Q: What chemical problem does this site pose for a binder?

A: It mixes oily and charged surface. On the target, UPF0102 protein ENQ61_04885 from Chloroflexota, aromatic and aliphatic side chains lie among acidic and basic ones, so a binder must cover the former without stranding the latter. Every structure and outcome here is predicted, and none rests on measurement.

Q: Here is the target: MANTKSTKHTPNKHHTGQRGETAAAAYLQANGYTIVGMNWRCKVGEIDIIARAADGLYVFVEVRTRESIDTAFESVTPHKREKMIRAAYAYADIHPDADENWRIDVIAVVLTLDQPIIQHVQDALDW

And here is the starting nanobody: QVQLVESGGGLVQAGGSLRLSCGASGTILRRYIVGWYRQASGKQRELVASIHNGRRTKYADSVKGRFTISRDNAKNTVYLQMNSLKPEDTAVYYCKASRYTVEGEEEYWGQGTQVTVSS

Predicted complex (target, then binder):
């Protein structure tokens, strides 16, 4: 299987994103969050992870998987921030228990051969 | 039909204060991003302040420390408290309410209220 050798050492963008989101979800669960959903999509945007903090706050998480923590955070452009905000409002519009009870977080993930490197920034958008 | 109505504008001397109100009919503002914009004669409309869910607010640099946006959900009203007014604050002030749903974006504007600050 020639493809198997190439894929093992150079993960493609799709696999990298899925592995990053899985790592971020595991991190959140280990830190007391409950995962409500993943890869939520609507006409105005998308949310990578929907979680609830221990106090019941909805936390909408953008996962950025890159080669470094700095590169991951730099990839959160003004346009991406706007899309994240739109998606958060759209989710809250149809989920009454999230109404006015949410925040947006960013999780940077660097995948390694062993444990992923994760940095979690809570309330990561300037409002 | 959704309507936004601004009130509280008027003539005030420099250093004075005014409180603008944005009331809504036909909808409930707590689900909206609500912003105050202003347009001086011959200039483009600019954001002055906005309030999002919870207590998150934004302010233009020119009004930070002088203006405060707030929301009273029970009265379905958003306020702009304007203190230490300057002649440069003279403008028509507009309320904007915007909302994102799973189907798209809704946006509404009021007709505006004049604020005139004399020296």
């Amino acid at each position: 299987m020639a493809n198997t050798k190439s894929t093992k050492h150079t993960p493609n963008k799709h696999h990298t994103g899925q592995r990053g989101e899985t790592a971020a979800a595991a991190y959140l669960q280990a830190n007391g969050y409950t995962i409500v959903g993943m890869n939520w999509r609507c006409k105005v945007g998308e949310i990578d992870i929907i979680a609830r903090a221990a106090d019941g706050l909805y936390v909408f998480v953008e996962v950025r998987t890159r080669e470094s923590i700095d590169t991951a955070f730099e990839s959160v452009t003004p346009h991406k921030r706007e899309k994240m905000i739109r998606a958060a409002y759209a989710y809250a519009d149809i989920h009454p228990d999230a109404d006015e009870n949410w925040r947006i977080d960013v999780i940077a993930v660097v995948l390694t051969l062993d444990q992923p490197i994760i940095q979690h920034v809570q309330d990561a958008l300037d409002w | 039909q959704v309507q936004l109505v601004e009130s509280g504008g008027g003539l005030v001397q420099a250093g004075g204060s005014l409180r603008l109100s944005c009331g809504a009919s036909g909808t409930i503002l707590r689900r909206y991003i609500v912003g105050w914009y202003r347009q001086a004669s011959g200039k483009q409309r600019e954001l002055v302040a906005s309030i999002h869910n919870g207590r998150r607010t934004k302010y233009a640099d020119s009004v930070k420390g002088r203006f405060t946006i707030s929301r009273d959900n029970a009265k379905n009203t958003v306020y702009l408290q304007m203190n230490s007014l300057k002649p440069e604050d003279t403008a028509v002030y507009y309320c904007k309410a915007s909302r994102y749903t799973v189907e798209g974006e809704e946006e509404y504007w009021g007709q505006g209220t004049q604020v005139t600050v004399s020296s």

With each chain numbered sequentially, not by an antibody scheme, how do they meet?

A: The binder's Arg30 pairs with the target's Asp99, Arg31 and Arg99 with Asp93, and Arg56 with Asp123. Binder Ile33 rests on target Tyr89, while binder Val102 nestles among target Trp40, Cys42, Ala90 and Ile94.

Q: What does the swap H52F in CDR2 do?

A: It gives a better predicted binder, which becomes the working design. His52 hydrogen-bonds to target Tyr89, whereas Phe52 lies against both Tyr89 and Ile85, so nonpolar contact may suit this helix better. Binder framework residue Arg71 also gains a salt bridge to target Glu100.

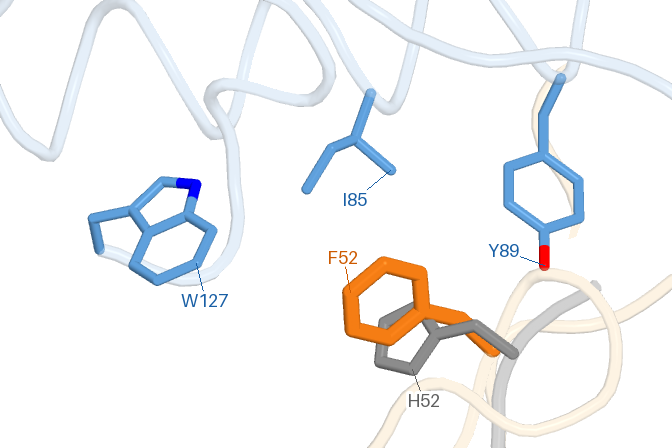
H52F, with the old side chain gray, the new one orange, and target Ile85, Tyr89 and Trp127 blue. Dashes in these pictures mark polar contacts in a single prediction; the text follows the consensus of the predictions, so the two can differ.

Q: And T101Q in CDR3?

A: Predicted binding is about the same, so Thr101 stays. Its contact with target Asp93 becomes a hydrogen bond, and binder Lys58 meets target Trp127, without evident net benefit.

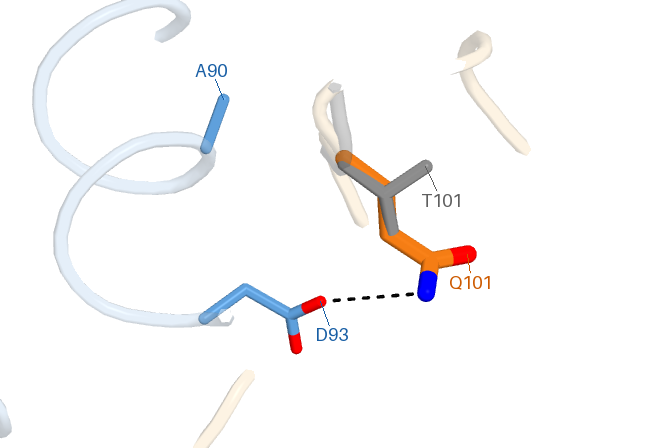
T101Q beside target Ala90 and Asp93.

Q: How does the candidate with Y100R, next door, fare?

A: It is a far poorer predicted binder and is dropped. Tyr100 leans on target Val44 and Arg86 and shares a backbone hydrogen bond with Ala90. The arginine candidate cannot be placed reliably on the target, so its contacts are unknown.

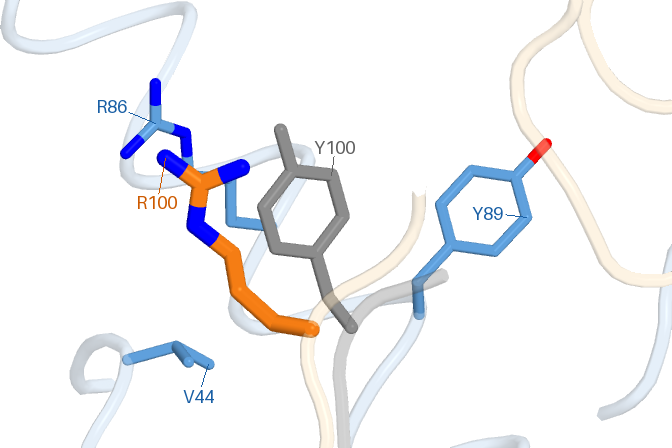
Y100R overlaid on the earlier design's pose, with target Val44, Arg86 and Tyr89.

Q: What about G54S in CDR2?

A: The result is a poorer predicted binder, so Gly54 remains. Glycine's backbone hydrogen-bonds to target Glu100, while serine only grazes Tyr89. Binder Asn53 shifts its packing from target Trp102 to Tyr89, and the binder loses both the Arg71 salt bridge and the Tyr100 backbone bond. The loop may need glycine's small size or flexibility.

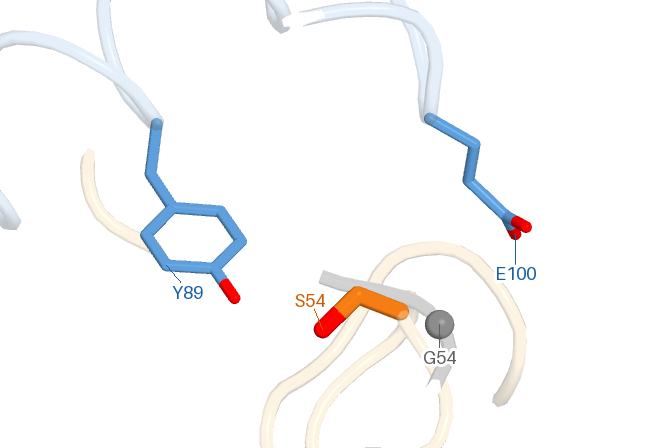
G54S with target Tyr89 and Glu100.

Q: What happens with Y100F, which removes a hydroxyl?

A: This candidate is a far poorer predicted binder, and Tyr100 stays. No trustworthy arrangement emerges to compare with tyrosine's hold on target Val44 and Arg86. An aromatic ring alone seems insufficient.

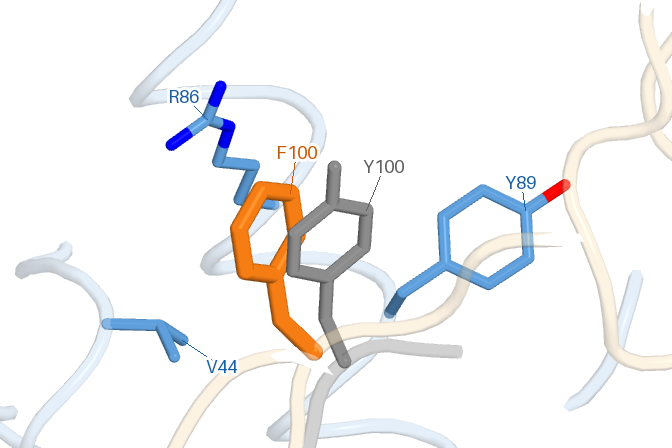
Y100F overlaid on the earlier design's pose, with target Val44, Arg86 and Tyr89.

Q: And R30Y in CDR1?

A: It makes a comparable predicted binder and is not adopted. Tyrosine keeps arginine's contact with target Glu100 but gives up the salt bridge to Asp99, which suggests that this pairing is dispensable.

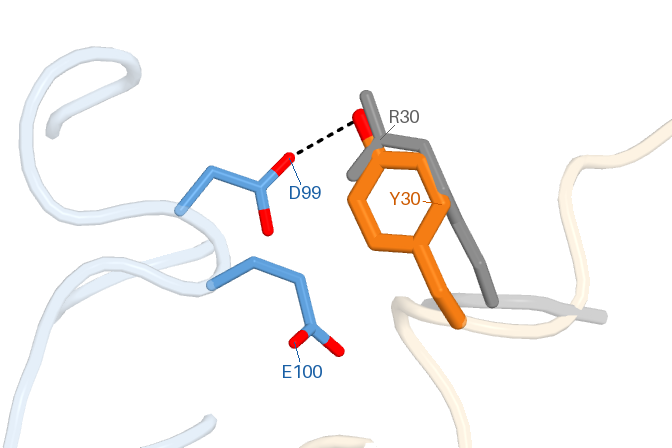
R30Y near target Asp99 and Glu100.

Q: What does Y100T do?

A: Threonine yields a far poorer predicted binder, so the working design keeps tyrosine. The contacts do not explain the drop: Thr100 still touches target Val44 and Arg86 and keeps the backbone bond to Ala90, while binder Phe52 adds contact with target Leu125.

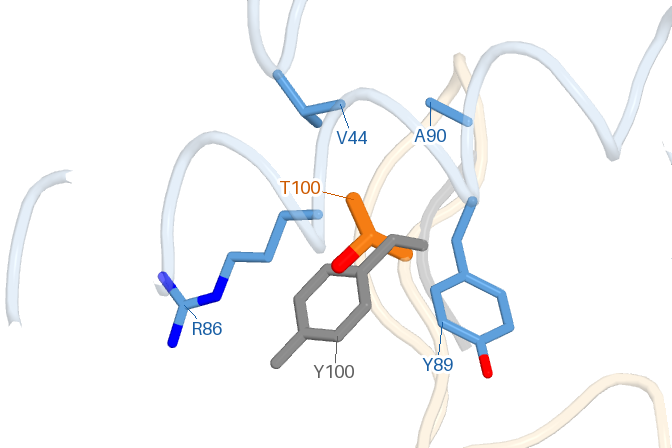
Y100T among target Val44, Arg86, Tyr89 and Ala90.

Q: How about R55D, a charge reversal in CDR2?

A: That is a better predicted binder, and Asp55 joins Phe52 in the working design. Neither residue at position 55 touches the target consistently, so contacts offer no explanation. An effect on the loop's shape or charge balance is possible.

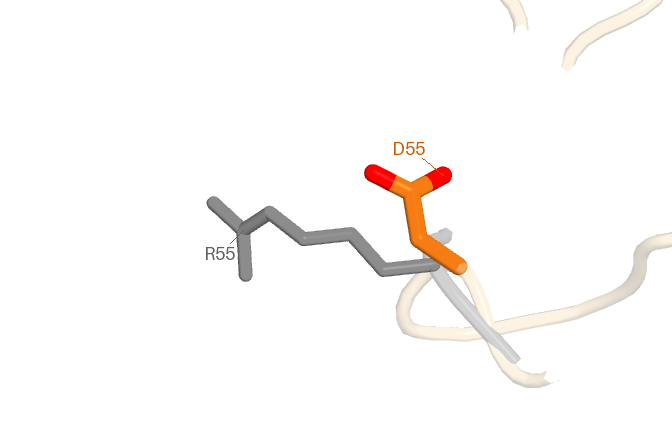
R55D, with no target residue close enough to draw.

Q: And Y32L in CDR1?

A: A better predicted binder results, and Leu32 is carried forward. Both side chains merely brush target Tyr89. Binder Arg56 gains contact with target Trp127, while Phe52 leaves target Tyr89, Thr101 leaves Asp93, and Tyr100 loses its backbone bond to Ala90. The benefit is probably indirect.

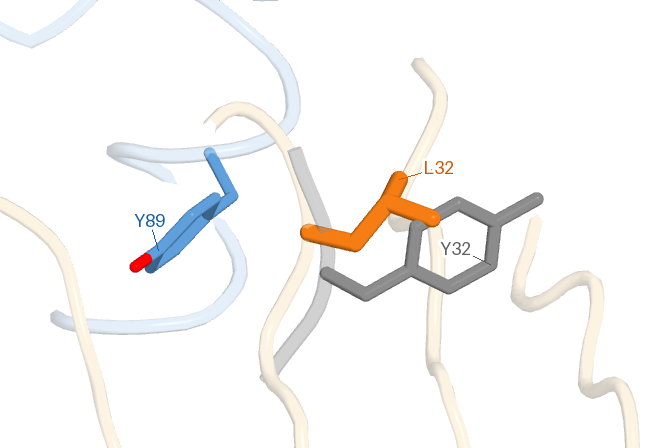
Y32L beside target Tyr89.

Q: What comes of Y100W?

A: It is about as good a predicted binder as the working design, which keeps Tyr100. Tryptophan likewise covers target Val44 and Arg86; the backbone bond to Ala90 returns, and binder Val102 also touches that alanine. Given the results for arginine, phenylalanine and threonine, this position may need a large aromatic group that carries a hydrogen-bond donor.

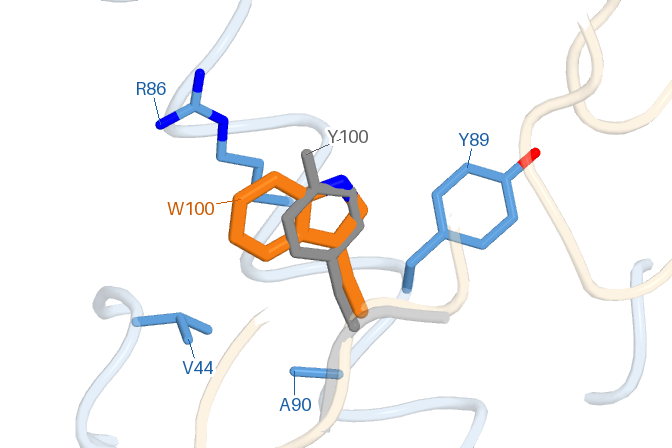
Y100W with target Val44, Arg86, Tyr89 and Ala90.

Q: What about N53H in CDR2?

A: Predicted binding hardly moves, and Asn53 stays. Histidine preserves the hydrogen bonds to target Tyr89 and the Trp102 backbone, and extends the packing to Tyr89 and Glu100. Binder Arg30 and Arg56 gain salt bridges to target Glu100 and Asp126 respectively, but binder Phe52, Arg56 and Lys58 all leave target Trp127. Gains and losses may cancel.

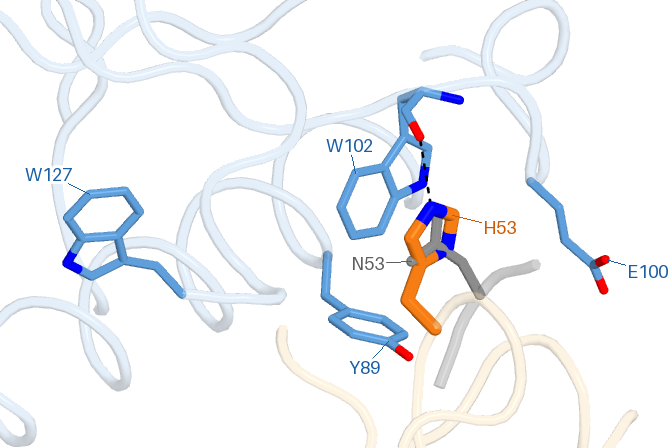
N53H among target Tyr89, Glu100, Trp102 and Trp127.

Q: How does R56W, in the same loop, turn out?

A: It is a poorer predicted binder and is set aside. Arg56 pairs with target Asp123 and lies against Trp127; tryptophan instead meets Ile85 and Leu125 and hydrogen-bonds to Asp126. Binder Phe52 and Lys58 also lose Trp127, and Arg71 loses target Glu100. New salt bridges, from binder Arg30 to Glu100 and Lys58 to target Glu82, apparently do not compensate.

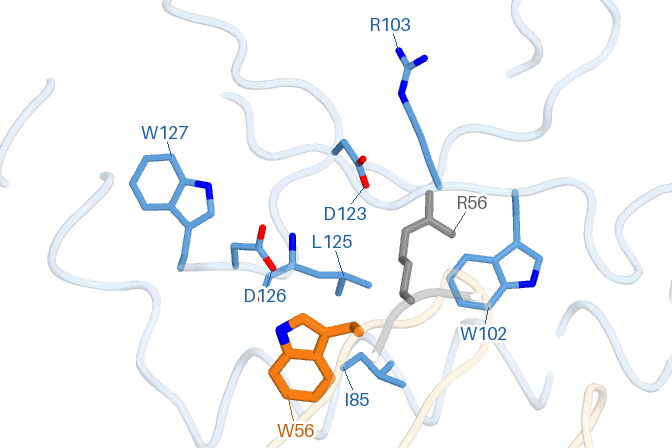
R56W with target residues including Ile85, Asp123, Leu125, Asp126 and Trp127.

Q: And the swap F52L?

A: The candidate is neither a better nor a poorer predicted binder, so Phe52 remains. In the current working design phenylalanine rests on target Trp127, whereas leucine settles on Ile85. A ring seems optional here.

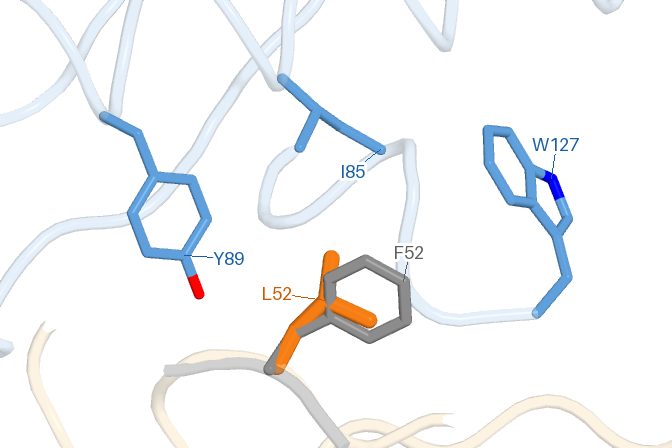
F52L near target Ile85, Tyr89 and Trp127.

Q: What does F52Y give?

A: A similar predicted binder, and the working design is unchanged. Tyrosine keeps target Trp127 and adds Ile85. With three side chains faring alike, hydrophobic bulk probably matters more than exact shape.

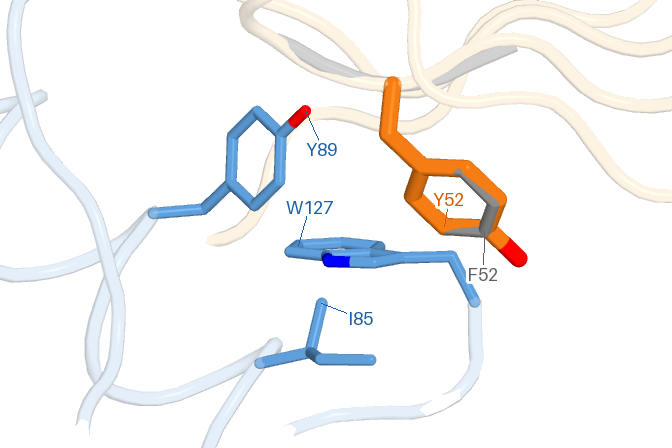
F52Y beside target Ile85, Tyr89 and Trp127.

Q: How about R56Q?

A: Glutamine makes a poorer predicted binder, so Arg56 stays. Gln56 touches target Leu125 in place of Asp123 and Trp127. Binder Phe52 and Lys58 also come off Trp127, although Phe52 regains target Tyr89 and binder Arg31 gains packing against Asp99. Both replacements suggest that arginine's salt bridge helps hold CDR2 in place.

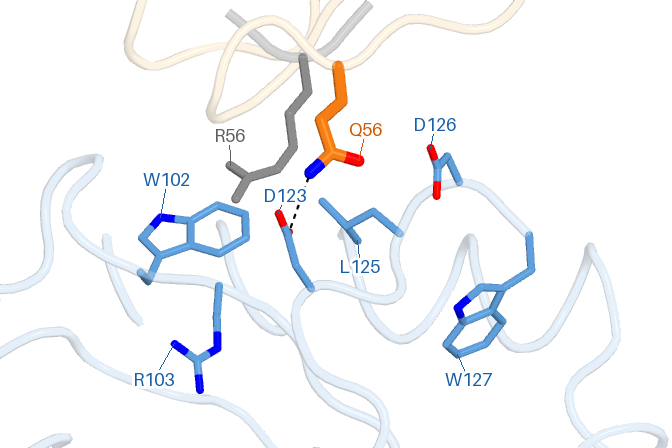
R56Q with target residues including Asp123, Leu125 and Trp127.

Q: Which design is best overall?

A: The one carrying H52F, R55D and Y32L, a far better predicted binder than the start, with a confidently modelled interface. Its sequence is: QVQLVESGGGLVQAGGSLRLSCGASGTILRRLIVGWYRQASGKQRELVASIFNGDRTKYADSVKGRFTISRDNAKNTVYLQMNSLKPEDTAVYYCKASRYTVEGEEEYWGQGTQVTVSS

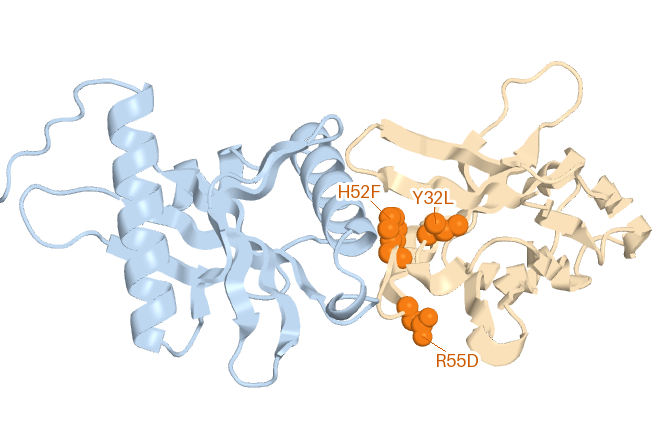
The final complex, with the target pale blue, the binder pale orange, and the side chains changed by H52F, R55D and Y32L as orange spheres.

Q: What does this target want from a binder?

A: In CDR3, the predictions favor tyrosine or tryptophan at position 100, against target Val44 and Arg86. In CDR2, they favor a hydrophobic side chain at 52, glycine at 54, and arginine at 56 to reach target Asp123 and Trp127. They also prefer binder Leu32 and Asp55 to the originals, despite little or no direct contact.

Other modelled contacts go untested by swaps. Binder Val102 sits against target Trp40, Cys42 and Ile94, and Ile33 against Tyr89. Binder Arg31, Arg71, Arg99 and Glu103 pair with target Asp99, Glu100, Asp93 and Lys43 respectively.

The predictions tolerate the swaps tried at binder positions 30, 53 and 101. They argue against serine at 54, tryptophan or glutamine at 56, and above all arginine, phenylalanine or threonine at 100.